# Design review: an antibody Fv against a bacterial ABM domain-containing protein

The target is a bacterial ABM domain-containing protein: MTVTRINQFKAAAGKEKDLLSFLHSLVPYISSSEGCLSCEVLQSKDNLDDFVVLEKWLSEESHQKSVENYPKENMQAAMALFAAPPKGGFFQS

The starting Fv, with heavy and light chains each numbered sequentially: VH: QITLKESGPTLVKPTQTLTLTCTFSGFSPSYSIIWVSWIRQPPGKALEWLASIYTDDNKANNPSLKSRLTVTKDTSKNQVVLTMTNMDPVDTATYYCARGDWFLIEAELTMIWGQGTLVTVSS VL: DIQMTQSPSSLSTSVGDRVTITCRASQDISDFVAWYQQKPGKAPKLLIYAADSLASGVASRFSGSGSGTDFTFTISSLQPEDVATYFCQQDSFQSQTFGQGTKLEIK

Modelled complex:
Amino acid sequence: MTVTRINQFKAAAGKEKDLLSFLHSLVPYISSSEGCLSCEVLQSKDNLDDFVVLEKWLSEESHQKSVENYPKENMQAAMALFAAPPKGGFFQS
Amino acid sequence: QITLKESGPTLVKPTQTLTLTCTFSGFSPSYSIIWVSWIRQPPGKALEWLASIYTDDNKANNPSLKSRLTVTKDTSKNQVVLTMTNMDPVDTATYYCARGDWFLIEAELTMIWGQGTLVTVSS
Amino acid sequence: DIQMTQSPSSLSTSVGDRVTITCRASQDISDFVAWYQQKPGKAPKLLIYAADSLASGVASRFSGSGSGTDFTFTISSLQPEDVATYFCQQDSFQSQTFGQGTKLEIK
Repeated sequence: MTVTRINQFKAAAGKEKDLLSFLHSLVPYISSSEGCLSCEVLQSKDNLDDFVVLEKWLSEESHQKSVENYPKENMQAAMALFAAPPKGGFFQS
Repeated sequence: QITLKESGPTLVKPTQTLTLTCTFSGFSPSYSIIWVSWIRQPPGKALEWLASIYTDDNKANNPSLKSRLTVTKDTSKNQVVLTMTNMDPVDTATYYCARGDWFLIEAELTMIWGQGTLVTVSS
Repeated sequence: DIQMTQSPSSLSTSVGDRVTITCRASQDISDFVAWYQQKPGKAPKLLIYAADSLASGVASRFSGSGSGTDFTFTISSLQPEDVATYFCQQDSFQSQTFGQGTKLEIK
């Protein structure tokens, strides 16, 4: 059964555009990962510093393999874009 | 599994400089984002954040203590070092290091604390 | 300069009871709240982060809720091993502020 991953992020003050650009830059990697069905970056219309990355996966395992293979240097350089640790979870219909 | 241990003196005289070392042991996956915070707790009182250092070498300090604090890291030794100048008896507390590991975009967070070390400041 | 006001300061209740602890921030902090458990002589242990996310390995009887300025921590059915002091924390990468704590005891 497919699963949906919802990840929620808050941009550091003044970093809203930079965070949006960074999250979009990850879509090619996530979308091309084995077992990824879709990946969409959403920005809140009411609070421009709030973002969601909505992903669909064949399984939680396929999501975990994508995470394990991600090049961490790029992620570490982006840490200054975030106001706080983000949160995420899996959902099913 | 990562473990943390604080080390340094347990007794310091007023005006001296305190140096504490946080040493990590165990394995951390290469895909984790890491930061380390120093937090203290005076006996019977609330926790007080002192400083944090991040993997990109950015730092944050408690504004009320900023002039007294230096935090540095040595990744080859798996260590983070806190230096606090001009110690006073009111600085008597248990000092902790804490480490956050997370997957930046996928939002999986782990927080690990050391056991803490009591530092007494007295004549 | 964010203040976290936690209540009650102490609480005594029975095994199996529902426990509720509240924390109020002096300004809107979104969901940047964590809850910690601290037993005597031990380091704090993270239970809840981002207001309502359960930390890995934490029992499902612990939960959190809230956004903005008002936050609630709940133990659905108190167990003997839950005797501890509980702290809320505002946690951003720019600063951290802790509440004064709630000492939880069993009658």

Every structure and binding effect described here is a computational prediction, not a measurement.

## 1. Heavy Trp35

With glutamine in place of heavy Trp35, affinity for the target will probably decrease. The tryptophan rests against target Met79 and Pro85, a nonpolar surface that plausibly suits an indole better than a smaller, polar amide. The mutant cannot be placed reliably on the target, and the starting design stays.

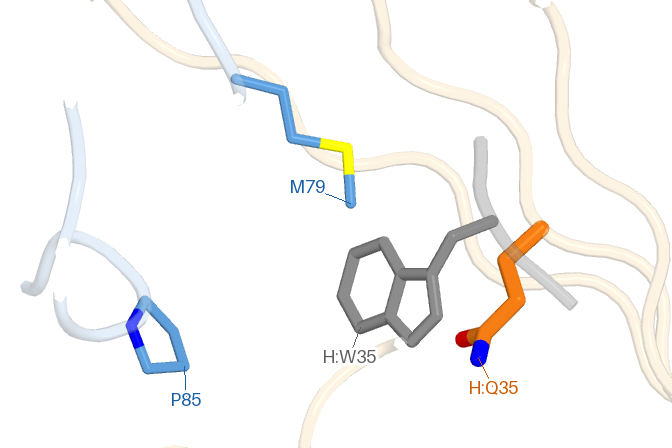
Glutamine in place of heavy Trp35 near target Met79 and Pro85, with the old side chain gray, the new one orange and target residues blue. Only one of the repeated predictions is pictured each time, with dashes for its possible hydrogen bonds; the text goes by what most predictions agree on, which may be fewer bonds.

## 2. Light Phe32

According to the prediction, the mutant with asparagine in place of light Phe32 binds worse than the starting design. The ring lies against target Lys10, Ala83 and Ala84. Asparagine probably covers these aliphatic groups less well, though its own position is uncertain. Phenylalanine is retained.

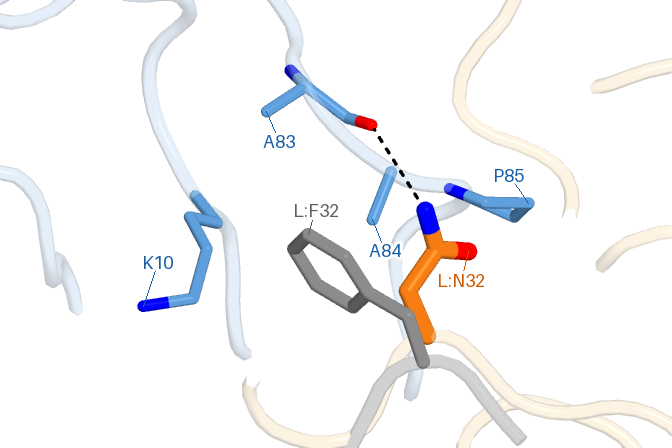
Asparagine in place of light Phe32, near target Lys10, Ala83 and Ala84.

## 3. Heavy Trp35, Ala107 and Met111; light Ser53

If the binder takes glutamine in place of heavy Trp35, tyrosine in place of heavy Ala107, glutamine in place of heavy Met111 and asparagine in place of light Ser53, predicted binding falls sharply.

Heavy Ala107 sits against target Pro86 and Lys87, where tyrosine may be too bulky. Heavy Met111 has no steady contact, and light Ser53 only grazes target Lys87. The heavy Trp35 substitution is unfavorable alone, but the others' shares are unknown, and no dependable bound structure emerges. None is kept.

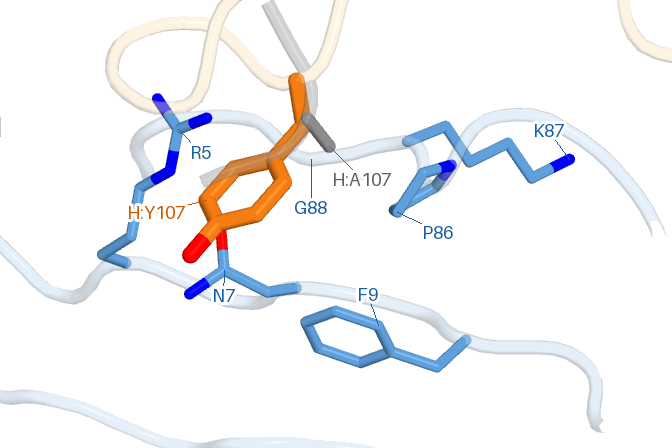
Tyrosine in place of heavy Ala107, near target Pro86, Lys87 and Gly88.

## 4. Heavy Ile105; light Asp31

Modelled in complex with the target, the mutant with asparagine in place of heavy Ile105 and tyrosine in place of light Asp31 is seemingly a stronger binder.

The isoleucine only brushes target Asn7 and Ile30, whereas asparagine meets target Val67 and makes a backbone hydrogen bond to His63. Light residue 31 trades a salt bridge with target Lys87 for packing against it, as an aromatic ring can do along a lysine's carbon chain. Either change could account for the gain, and both carry forward.

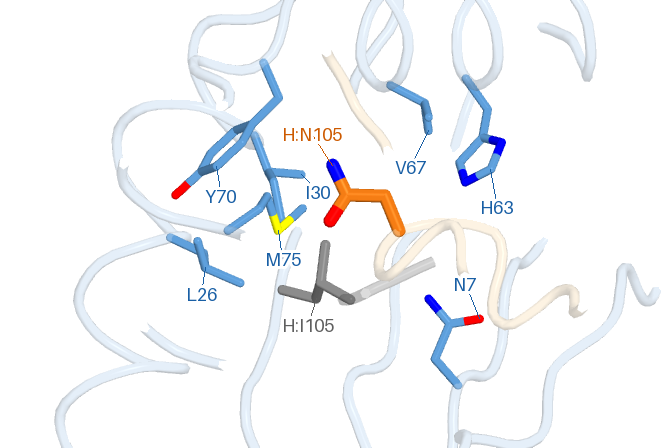
Asparagine in place of heavy Ile105, near target Asn7, Ile30, His63 and Val67.

## 5. Heavy Trp102 and Ala107; light Asp52 and Phe93

Applied to the best design so far, methionine in place of heavy Trp102, glutamate in place of heavy Ala107, serine in place of light Asp52 and methionine in place of light Phe93 strongly disfavor predicted binding.

Light Phe93 covers target Met79 and Phe82 through Pro85, with a backbone-to-backbone hydrogen bond to Ala83. Heavy Trp102 shares much of that patch. Light Asp52 forms a salt bridge with target Lys87, which heavy Ala107 also touches. Removing two rings and a charge pair may be too much, though the new contacts are uncertain. The set is dropped.

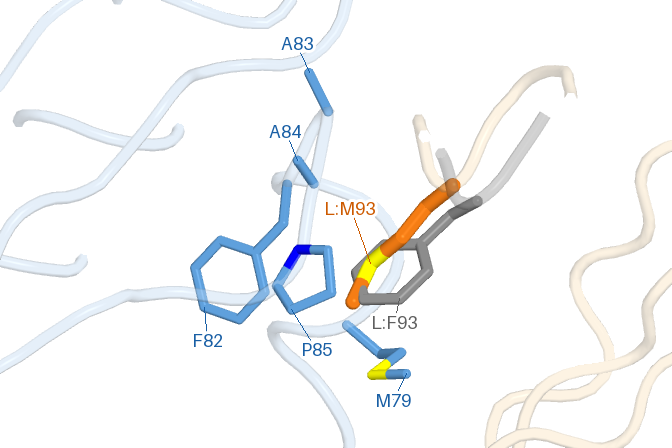
Methionine in place of light Phe93, near target Met79, Phe82, Ala83 and Pro85.

## 6. Heavy Tyr31, Tyr54, Asn105 and Ala107

With alanine in place of Tyr31, leucine in place of Tyr54, serine in place of Asn105 and proline in place of Ala107, all in the heavy chain, affinity will probably decrease greatly.

Heavy Tyr31 leans on target Val67 and Glu68, and heavy Tyr54 on target Met79. Smaller residues may forfeit this packing, while proline could constrain the CDR-H3 backbone. No reliable binding geometry is available to distinguish these explanations, and none of the four is kept.

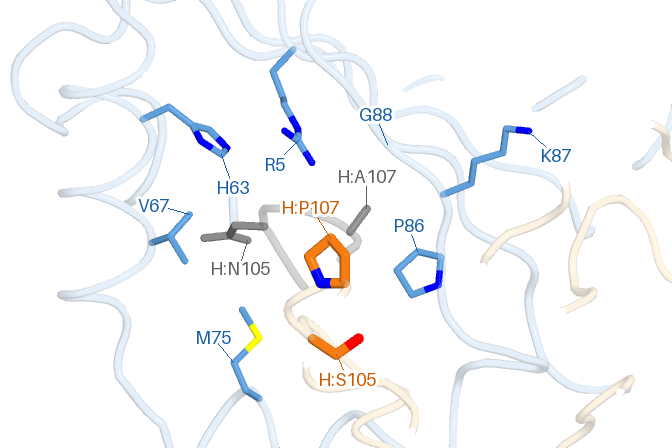
Serine in place of heavy Asn105 and proline in place of heavy Ala107, laid onto the earlier design's pose near target His63, Val67 and Lys87.

## 7. Heavy Asn105

According to the prediction, the mutant with leucine in place of heavy Asn105 binds better than the best design so far. The backbone hydrogen bond to target His63 goes, but leucine keeps the contact with target Val67 and adds Leu26 and Tyr70. Burying a nonpolar side chain among these residues seems worth more than the lost bond. Leucine carries forward.

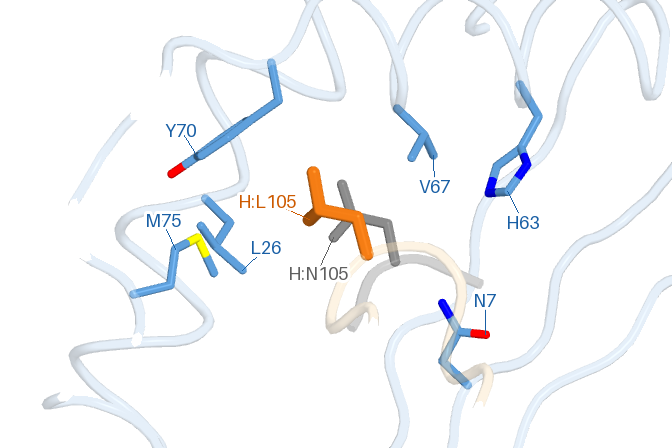
Leucine in place of heavy Asn105, near target Leu26, Val67 and Tyr70.

## 8. Heavy Ser30, Trp35, Leu104 and Leu109

If the heavy chain takes alanine in place of Ser30, arginine in place of Trp35, tyrosine in place of Leu104 and aspartate in place of Leu109, predicted binding drops steeply.

Heavy Leu104 nestles among target Phe9, Phe22, Met75 and Phe82, where a larger, hydroxyl-bearing ring may fit poorly. Arginine and aspartate could bring charge to nonpolar target Met79 and Pro85, and heavy Ser30's contact with target Lys72 may also suffer. The mutant's placement is unresolved, and it is set aside.

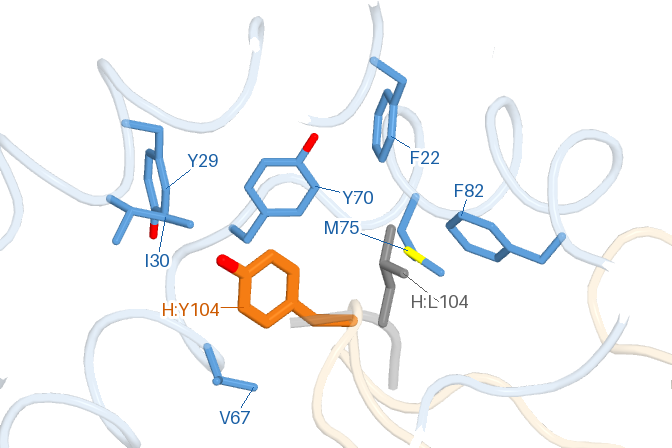
Tyrosine in place of heavy Leu104, near target Phe22, Met75 and Phe82.

## 9. Light Ala50

Applied to the best design so far, aspartate in place of light Ala50 is predicted to disfavor binding. Packing against target Lys87 gives way to a backbone hydrogen bond, with no new salt bridge. Heavy Tyr31 gains contact with target Lys72, but heavy Trp35, Tyr54 and Ala107 lose their respective contacts with target Pro85, Gln76 and Asn7. This suggests a shift across the interface, and alanine stays.

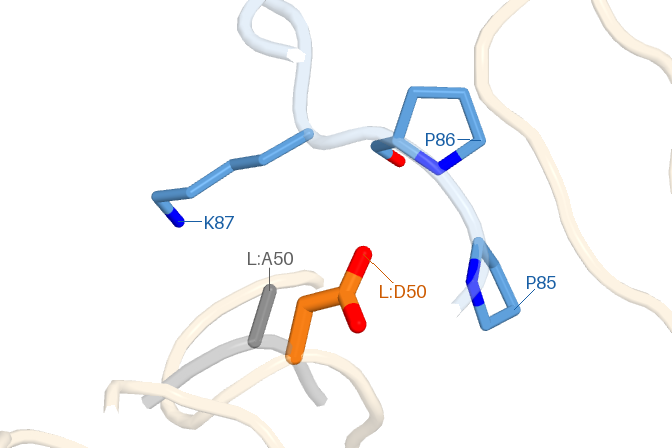
Aspartate in place of light Ala50, near target Pro85, Pro86 and Lys87.

## 10. Light Tyr31 and Ser53

Modelled with the target, the mutant with aspartate in place of light Tyr31 and asparagine in place of light Ser53 is seemingly a weaker binder.

Aspartate restores the salt bridge to target Lys87, which light residue 53 barely reaches in either form. Heavy Tyr31 gains a hydrogen bond to target Gln64, while heavy Ile34 and Tyr54 lose their backbone hydrogen bonds to target Gln76. Those losses may matter, but cannot be assigned to either substitution. Neither is kept.

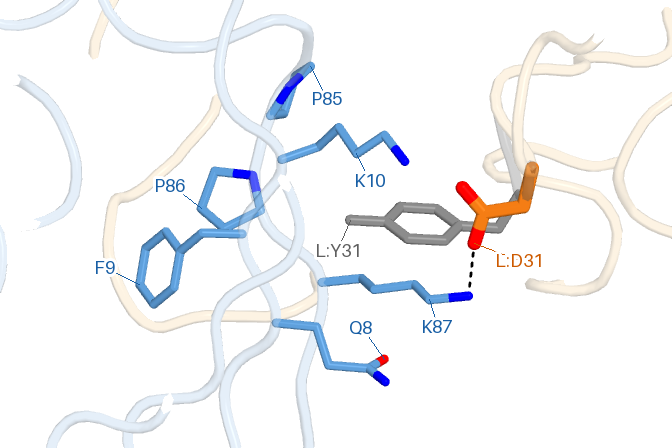
Aspartate in place of light Tyr31, near target Lys10 and Lys87.

## 11. Light Tyr31

With histidine in place of light Tyr31, affinity will probably decrease. Both rings lie against target Lys87, and the mutant even adds contacts from heavy Thr55 to target Gln76 and from light Asp91 to target Pro85. The contacts do not explain the decline. Tyrosine stays.

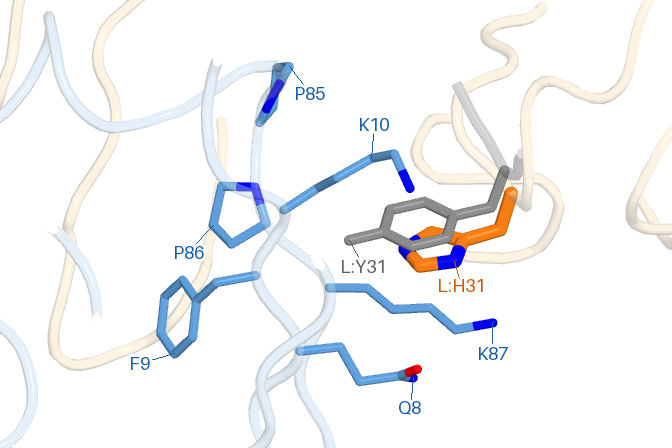
Histidine in place of light Tyr31, near target Lys10 and Lys87.

## 12. Heavy Leu109; light Phe32

According to the prediction, the mutant with asparagine in place of heavy Leu109 and tyrosine in place of light Phe32 binds worse than the best design so far.

Asparagine meets target Pro85 more fully than leucine does. Tyrosine adds a hydrogen bond to the backbone of target Lys10 but loses contact with Ala83. Elsewhere, the heavy chain gains hydrogen bonds to target His63 and Gln64 and loses both backbone bonds to Gln76. The losses apparently outweigh the gains, and the pair is dropped.

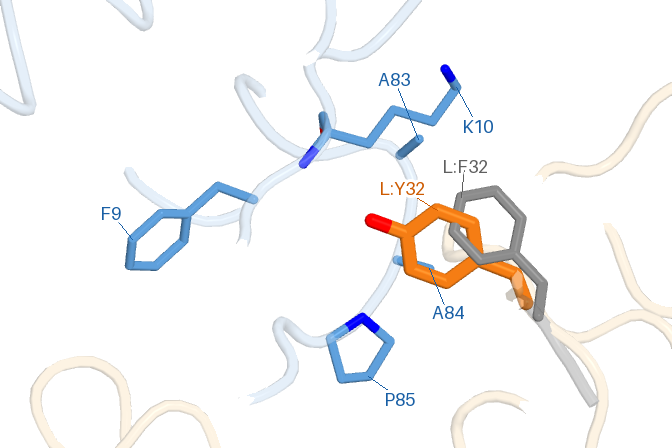
Tyrosine in place of light Phe32, near target Lys10, Ala83 and Ala84.

## 13. Heavy Ile34 and Trp35; light Phe32 and Ser53

If the binder takes leucine in place of heavy Ile34, aspartate in place of heavy Trp35, tyrosine in place of light Phe32 and proline in place of light Ser53, predicted binding goes down sharply.

Aspartate keeps none of the tryptophan's packing against target Met79 and Pro85. Both backbone bonds to target Gln76 disappear, and tyrosine again misses target Ala83. Proline's closer contact with target Lys87 seems scant compensation. Nothing carries forward.

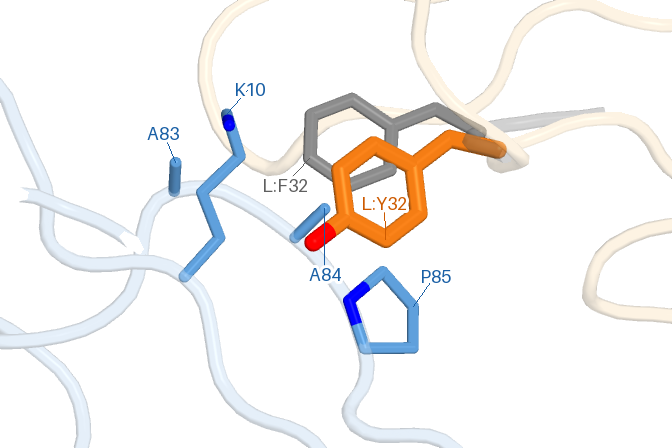
Tyrosine in place of light Phe32, near target Lys10, Ala83, Ala84 and Pro85.

## 14. Heavy Tyr31, Ile33, Trp102 and Glu106

Applied to the heavy chain of the best design so far, asparagine in place of Tyr31, leucine in place of Ile33, leucine in place of Trp102 and serine in place of Glu106 strongly favor predicted binding.

Asparagine hydrogen-bonds to the backbone of target Val67 and Glu68, where tyrosine only rests against Val67. The other three positions touch less: heavy Leu33 keeps target Met75 and Met79, heavy Leu102 keeps target Pro86, and heavy Ser106 keeps target Val67 and the backbone bond to Arg5.

Heavy Trp35 loses target Pro85, but heavy Leu105 now also reaches target Tyr29 and Ile30. Smaller neighbors may let that leucine settle deeper, although no single substitution can be credited. All four carry forward.

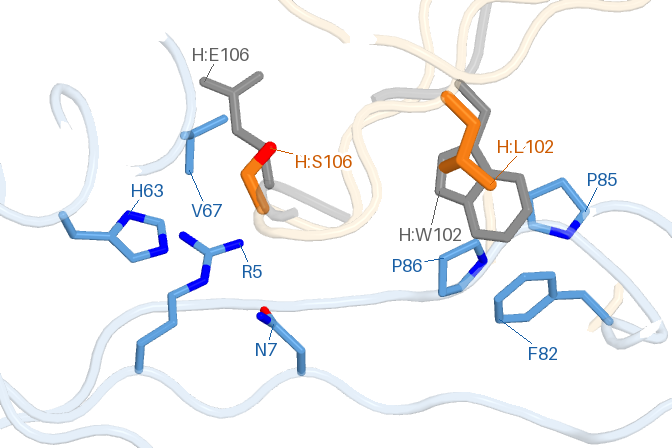
Serine in place of heavy Glu106 and leucine in place of heavy Trp102, near target Arg5, Val67, Phe82 and Pro86.

## 15. Heavy Phe103, Ser106 and Leu109; light Tyr49

Modelled in the complex, the mutant with methionine in place of heavy Phe103, threonine in place of heavy Ser106, methionine in place of heavy Leu109 and threonine in place of light Tyr49 is seemingly a weaker binder.

The three heavy positions keep their contacts, while light framework residue 49 loses a marginal one with target Pro86. Heavy Leu105 slips off target Tyr29, yet new contacts appear, including a salt bridge from heavy Glu108 to target Arg5. These mixed changes give no clear explanation. The set is not kept.

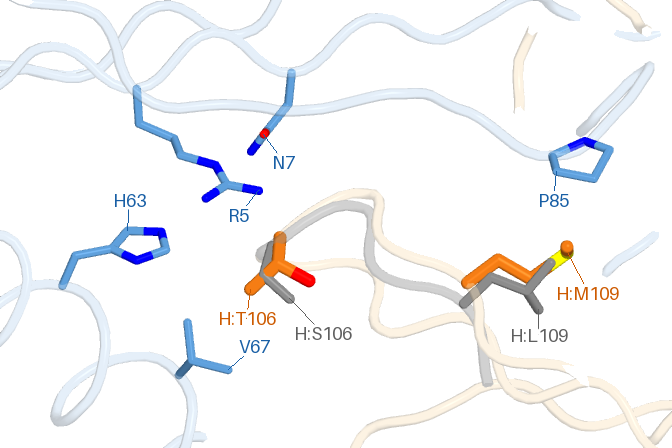
Threonine in place of heavy Ser106 and methionine in place of heavy Leu109, near target Arg5, Val67 and Pro85.

## 16. Heavy Asn31, Leu33 and Leu105; light Ser53

With serine in place of heavy Asn31, isoleucine in place of heavy Leu33, serine in place of heavy Leu105 and asparagine in place of light Ser53, affinity will probably decrease greatly.

Heavy residue 31 loses its hydrogen bonds to the target backbone, and heavy residue 105 retains only target Tyr70. These losses plausibly dominate. The isoleucine trades target Met75 for Phe82, and light Asn53 gains a hydrogen bond to the backbone of target Gly88. All four are dropped.

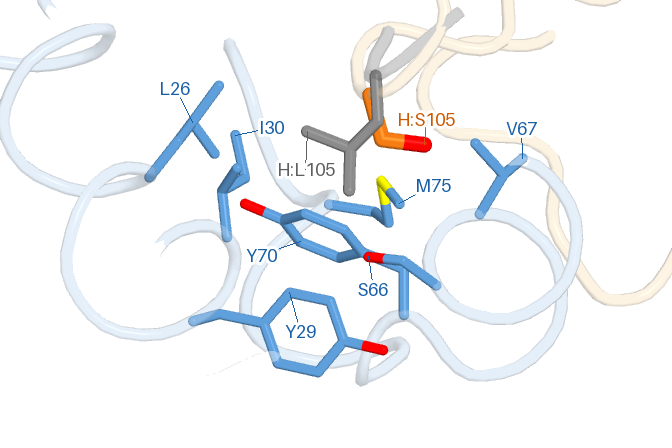
Serine in place of heavy Leu105, near target Leu26, Tyr29, Ile30, Val67 and Tyr70.

## 17. Heavy Leu105

According to the prediction, the mutant with only serine in place of heavy Leu105 binds far worse than the best design so far. A backbone hydrogen bond to target Asn7 survives, but all packing against target Leu26, Tyr29, Ile30, Val67 and Tyr70 is lost. Heavy Ala107 also leaves target Asn7. The leucine's value therefore appears to lie in its side chain filling this hydrophobic pocket, and it stays.

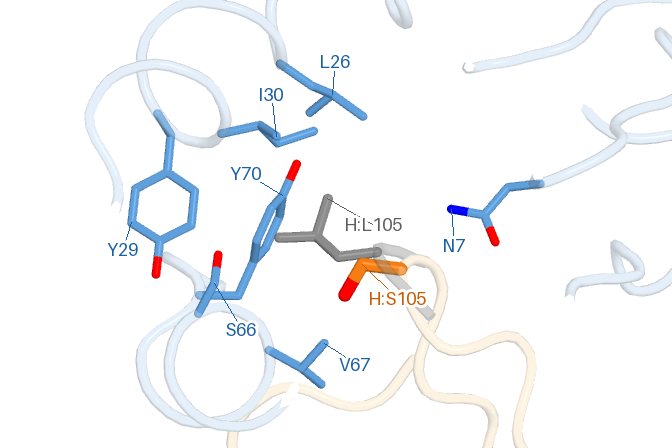
Serine in place of heavy Leu105, near target Asn7, Leu26, Tyr29, Ile30 and Tyr70.

## 18. Light Tyr31

If the binder takes aspartate in place of light Tyr31, predicted binding stays about flat. A salt bridge to target Lys87 replaces packing against it, apparently an even trade. The surrounding sequence differs from that of mutants 4 and 10, so this does not settle which substitution drives those outcomes. Tyrosine is retained.

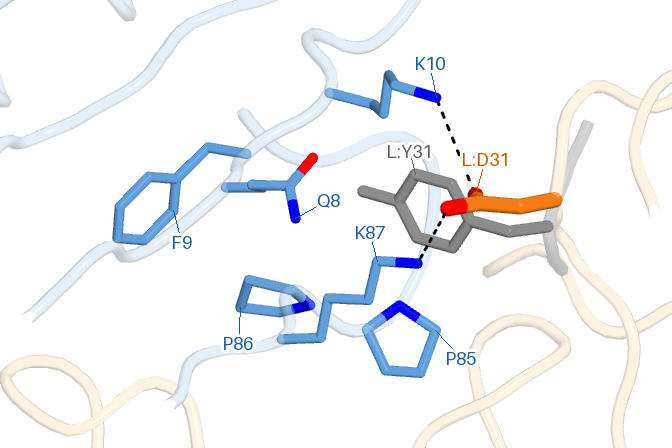
Aspartate in place of light Tyr31, near target Lys10, Pro86 and Lys87.

## The best design and what the target wants

Mutant 14 is the best design overall, predicted to bind far better than the start: VH: QITLKESGPTLVKPTQTLTLTCTFSGFSPSNSLIWVSWIRQPPGKALEWLASIYTDDNKANNPSLKSRLTVTKDTSKNQVVLTMTNMDPVDTATYYCARGDLFLLSAELTMIWGQGTLVTVSS VL: DIQMTQSPSSLSTSVGDRVTITCRASQDISYFVAWYQQKPGKAPKLLIYAADSLASGVASRFSGSGSGTDFTFTISSLQPEDVATYFCQQDSFQSQTFGQGTKLEIK

It differs from the start by heavy Asn31, Leu33, Leu102, Leu105 and Ser106, and light Tyr31.

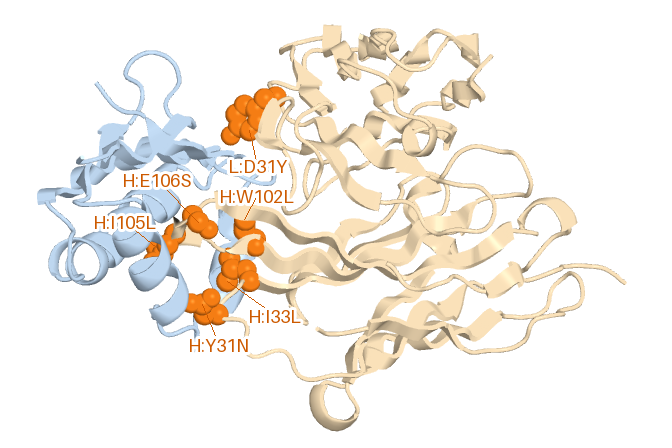
The final complex, with the target pale blue, the binder pale orange and side chains that differ from the start as orange spheres.

The predictions most clearly favor leucine at heavy 105, in the pocket of target Leu26, Tyr29, Ile30, Val67 and Tyr70. Asparagine and serine both do worse. Shape may matter too, since the starting isoleucine hardly engages the target.

They also favor nonpolar cover from target Met75 to Pro86. Single substitutions support the aromatic rings of heavy Trp35 and light Phe32, while the case for heavy Leu104 and light Phe93 rests on contacts and combined substitutions. Heavy Asn31, Leu33, Leu102 and Ser106 are favored as a group.

Around target Lys87, the favored design keeps a small light Ala50 and the salt bridge from light Asp52. Light 31 accepts tyrosine or aspartate in the final design, whereas histidine fares worse than tyrosine where tested.

The predictions argue against polar or charged replacements on the hydrophobic patches, and against changes that cost the backbone hydrogen bonds to target Gln76, a loss shared by several weaker mutants. An added hydrogen bond or salt bridge is not enough reason to expect tighter binding.